Interviewer: The target is an FCD domain-containing protein from Nocardia, possibly a single domain of it: MTWTELHHRTEIVHTVLARAAIDPNDPALFAGIAELDTLFGGVDGLLRALANRWDNHLRVKLELAEIDGRTPLEAYLELAAEQPALRGLLDAHPAIGQTTRERALAR

The starting minibinder is: MKLSEKEKEKIKEKIKKKLEKYFDDPGFDFIDEDDVIFAIQKVLKQMLSEEQYKKALKLIHKLIEYIYKGVEEVEELADKILEAVVAALQ

Designer: All structures and binding effects here are model predictions, not experimental findings.

Interviewer: What does the binder mutation pair F23->I/D34->N do?

Designer: It is computed to be unfavorable. Binder F23 rests against target W3 and L6, and binder D34 forms a salt bridge with target R53. The variant has no reliable pose; losing the ring, the charge or both could be responsible.

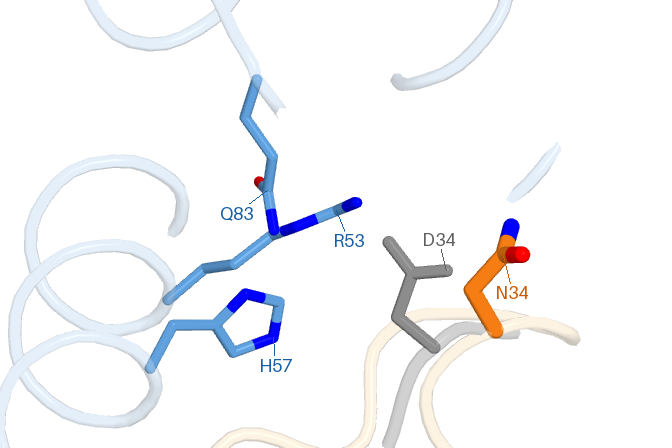
D34->N near target R53 and H57, with the old side chain gray, the new one orange and target residues blue. In every panel, a dashed line is a polar contact in that particular model; the text counts only contacts that most of the models share.

Interviewer: How about D32->Y/F38->V/V71->N?

Designer: That step is computed to be strongly unfavorable, with no dependable pose. It removes binder D32's salt bridge to target R53, shrinks the side chain against target V60, and puts a polar group beside target W3. Their effects cannot be separated.

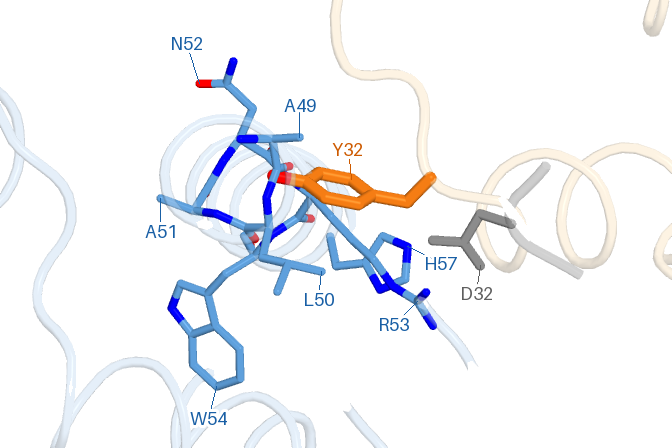
D32->Y near target R53 and H57.

Interviewer: And E72->K?

Designer: The mutation is computed to be neutral, so it is dropped. Binder E72 only grazes target W3 and T4. Lysine hydrogen-bonds to W3 through the backbone, while packing elsewhere is both gained and lost. Charge here seems to matter little.

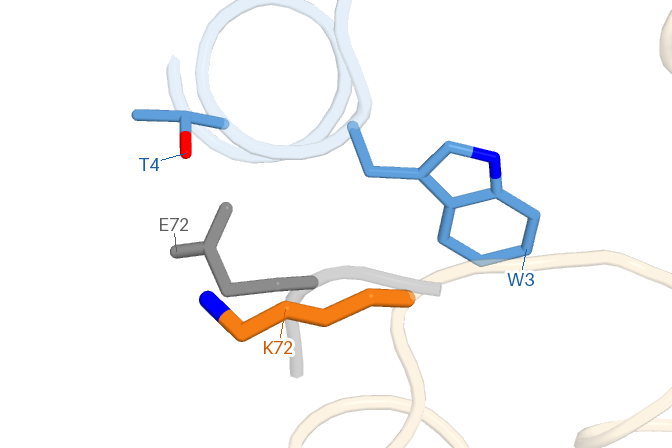
E72->K beside target W3 and T4.

Interviewer: What happens with V71->K?

Designer: It is computed to be very unfavorable. Binder V71 lies against target W3 and makes a backbone hydrogen bond to target H7. With lysine, no convincing pose emerges, suggesting that this spot suits a compact nonpolar side chain.

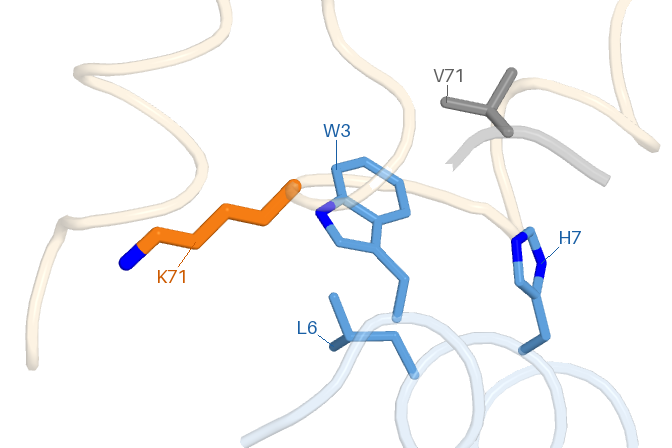
V71->K near target W3, L6 and H7.

Interviewer: What about F23->K/V36->L?

Designer: The pair is computed to be highly unfavorable, leaving the pose uncertain. Binder V36 has no consistent target contact, so replacing the ring on target W3 and L6 with a charge is the likelier cause, though it is not isolated.

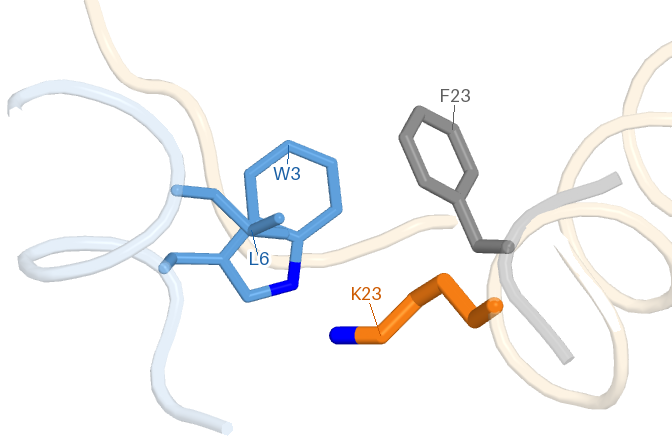
F23->K beside target W3 and L6.

Interviewer: And F23->H/Y68->N?

Designer: This too is computed to be strongly unfavorable, without a trustworthy pose. Binder Y68 lies on target H7 and T10. Smaller, more polar residues at both binder positions probably cover the target's first helix poorly.

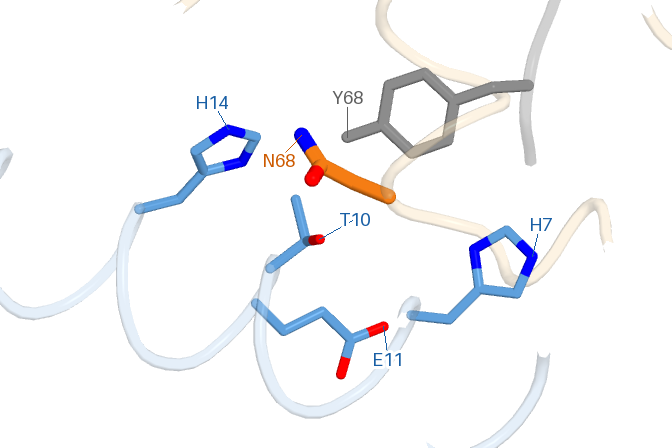
Y68->N near target H7 and T10.

Interviewer: How does F30->L/E72->Y/V74->A fare?

Designer: It is computed to be unfavorable by a wide margin, and the pose is unresolved. Binder F30 nestles among target R9, T10, V13, A49, L50 and R53, whereas the other mutated residues merely brush the target. Leucine may underfill that space.

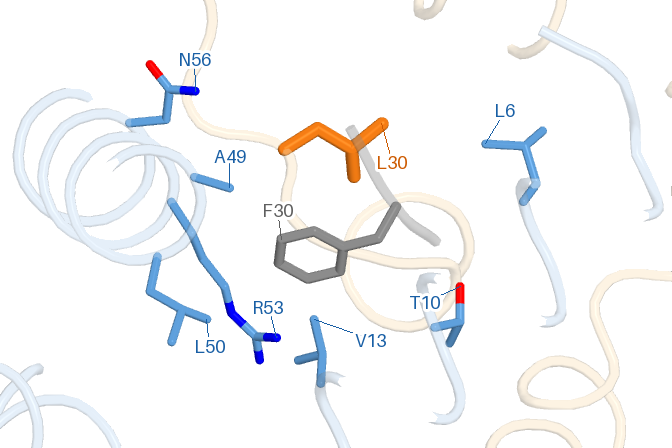
F30->L among target T10, V13, A49, L50 and R53.

Interviewer: What does D34->Y do?

Designer: It is computed to be strongly favorable and becomes the current lead. The salt bridge to target R53 gives way to a ring lying against target R53, N56 and H57; flat polar groups like these can stack well with aromatics. The pose shifts, so binder E33 now pairs with R53, and binder D35 hydrogen-bonds to target N52 and N56. Some contacts of binder loop residues 28 to 30 are lost.

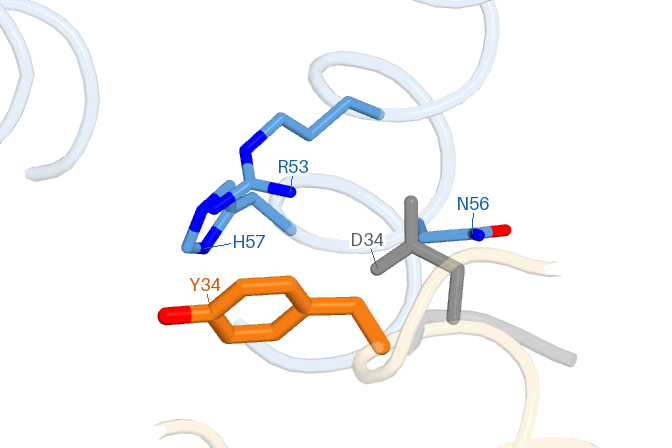
D34->Y against target R53, N56 and H57.

Interviewer: And Y34->N from there?

Designer: That mutation is computed to be very unfavorable. Asparagine only skims target H57 and Q83, the pose moves, and the new bonds from binder E33 and D35 disappear. The ring appears to anchor that arrangement, so tyrosine stays.

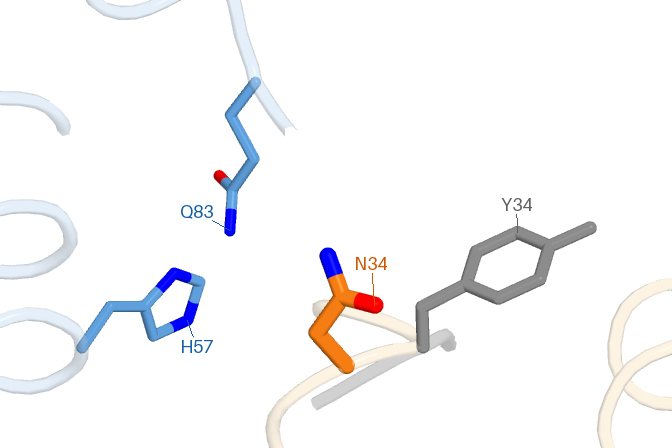
Y34->N near target H57 and Q83.

Interviewer: What about H61->E/E65->D/V71->E?

Designer: Together they are computed to be highly unfavorable, with no credible pose. In the current lead, binder H61 hydrogen-bonds to target H57 and lies on target V60 and K61, while binder E65 pairs with target R53. Losing the ring, shortening the acid or placing a charge against target W3 could each contribute.

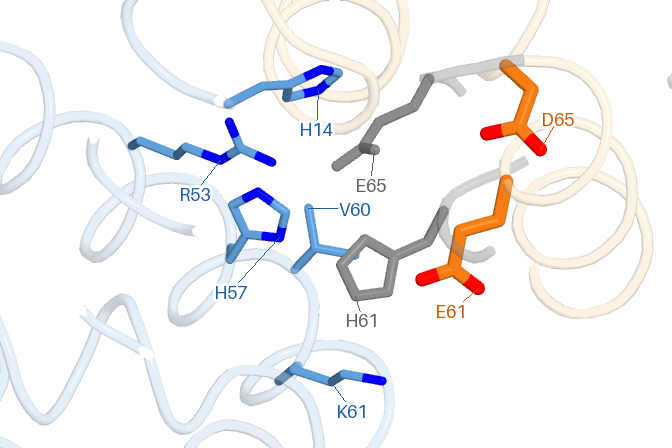
H61->E and E65->D near target R53, H57, V60 and K61.

Interviewer: How does D35->Y/Y68->F turn out?

Designer: It is computed to be favorable, and both mutations enter the current lead. Binder position 35 trades hydrogen bonds with target N52 and N56 for packing on N56, which binder D32 and the F30 backbone now hydrogen-bond. Binder F68 keeps target W3 and H7 and adds L6, plausibly because a ring without a hydroxyl suits that greasy patch. Neither mutation can be credited alone.

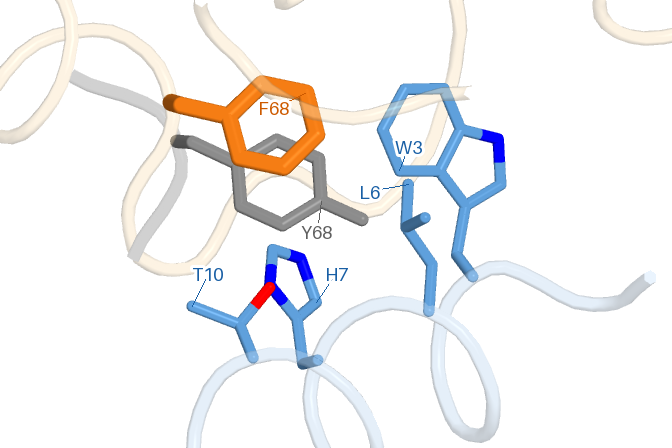
Y68->F beside target W3, L6 and H7.

Interviewer: And F30->H/F38->Y/H61->Y?

Designer: This step is computed to be favorable, giving a new current lead. Binder Y61 retains the hydrogen bond to target H57 and covers target H57, V60 and K61, though no longer L64. Binder Y38 stays on target R59. Binder F30 has already left its original pocket, which may be why histidine is tolerated; it keeps the backbone bond to target N56. The source of the gain is not isolated.

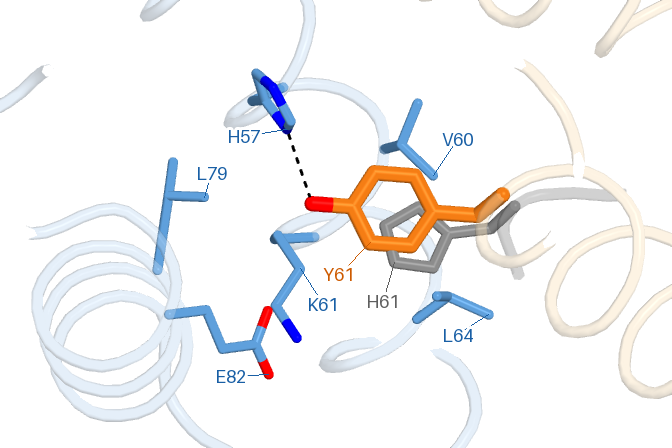
H61->Y near target H57, V60, K61 and L64.

Interviewer: What comes of Q46->K/K55->F/E73->S?

Designer: The set is computed to make no real difference and is not kept. Before and after, binder positions 46 and 55 lack lasting target contacts, and position 73 just grazes target W3. Contacts shuffle elsewhere without net benefit.

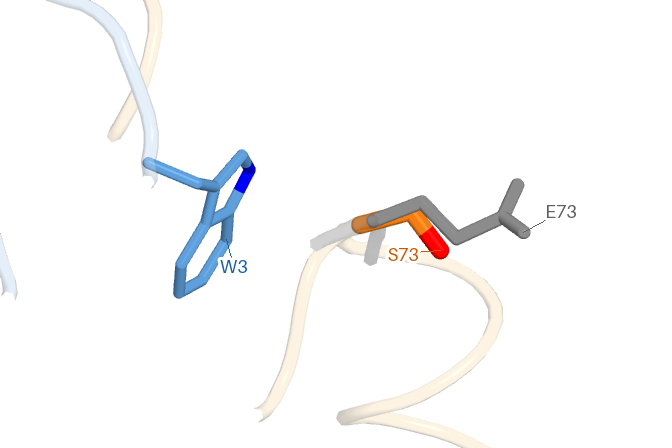
E73->S near target W3.

Interviewer: How about I37->S/Y61->F?

Designer: That is computed to be strongly unfavorable. Serine hardly reaches target V60, which isoleucine covers. Phenylalanine lies on target V60 and L64 but has no hydroxyl to bond with target H57. Either loss could matter.

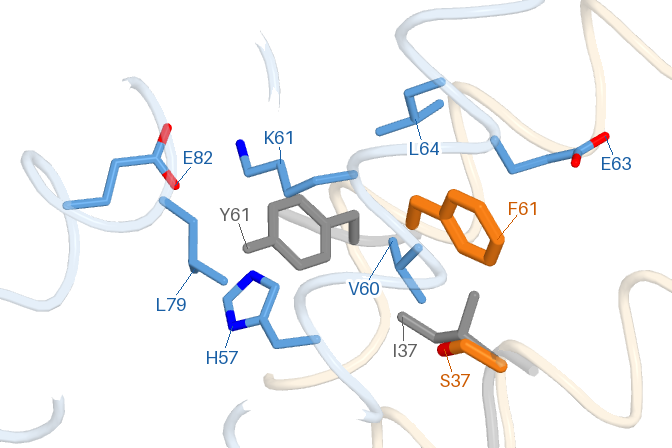
I37->S and Y61->F near target H57, V60 and L64.

Interviewer: And Y34->N/L57->V/Y61->V?

Designer: The combination is computed to be very unfavorable. Binder N34 hydrogen-bonds to target H57 but loses target R53 and N56. Binder L57 spans target V60, E63 and L64, while valine reaches only L64, and binder V61 scarcely meets the target. Smaller side chains probably leave this helix poorly covered.

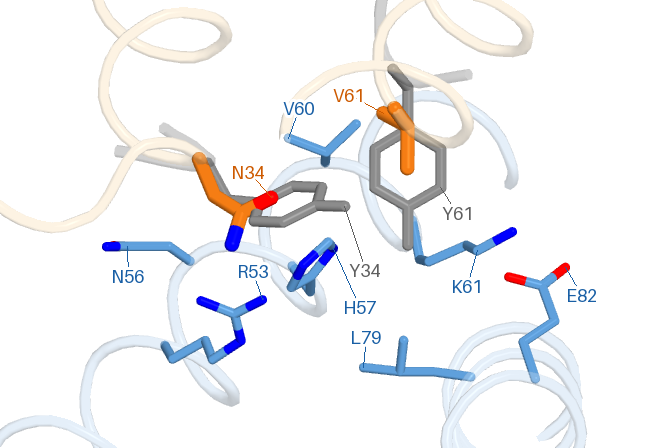
Y34->N and Y61->V near target R53, N56, H57 and V60.

Interviewer: What does D29->Y/L57->I/Y61->W do?

Designer: It is computed to be unfavorable. Binder position 29 loses its salt bridge to target R48 and moves its backbone bond from target N52 to R9. Isoleucine keeps only target L64. Tryptophan extends to target L79 but lacks the hydrogen bond to target H57. The extra reach seems not to offset these losses.

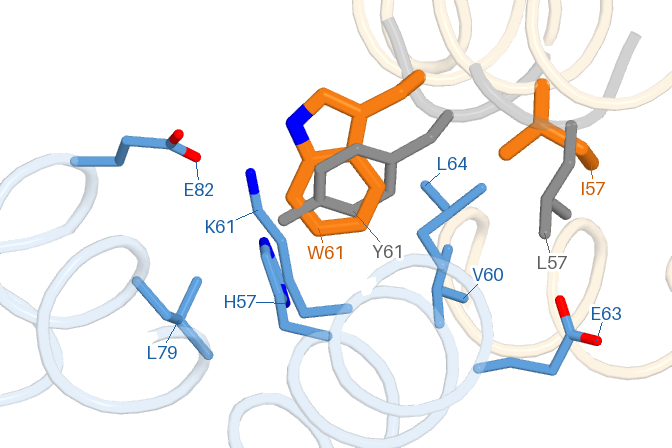
L57->I and Y61->W near target H57, V60, L64 and L79.

Interviewer: Which design comes out best overall?

Designer: The one carrying F30->H/D34->Y/D35->Y/F38->Y/H61->Y/Y68->F. It is computed to be far more favorable than the start, with a confidently modelled interface.

Its sequence is: MKLSEKEKEKIKEKIKKKLEKYFDDPGFDHIDEYYVIYAIQKVLKQMLSEEQYKKALKLIYKLIEYIFKGVEEVEELADKILEAVVAALQ

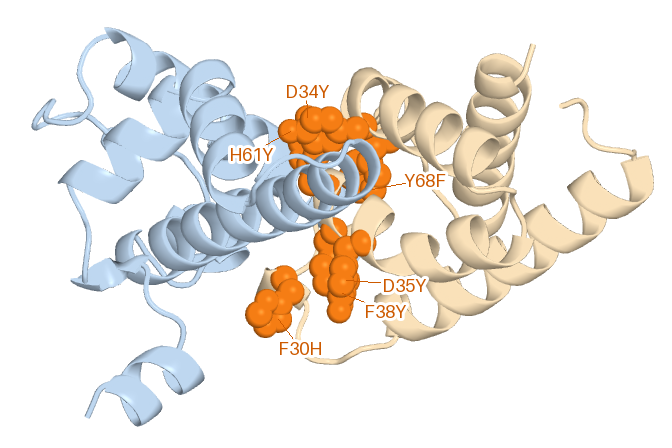
The final complex, with the target pale blue, the binder pale orange and side chains that differ from the start as orange spheres.

Interviewer: What does this target want from a binder?

Designer: The predictions favor aromatic cover along the target helix bearing R53, N56 and H57. Tyrosine at binder position 34 has the clearest support. Binder position 61 seems to want a ring that also hydrogen-bonds to target H57, with nonpolar I37 and L57 alongside it on target V60. Binder Y35 and Y38 add cover on target N56 and R59.

The patch around target W3, L6 and H7 appears to prefer nonpolar partners: binder F23, F68 and V71. Binder acids complement the target's arginines, with D29 facing R48, and D32, E33 and E65 facing R53.

The predictions argue against asparagine at binder position 34, lysine at 71, and, less directly, shrinking the other packing residues or making them polar. Mutations at binder positions 46, 55 and 73, or a charge reversal at 72, offer no computed gain.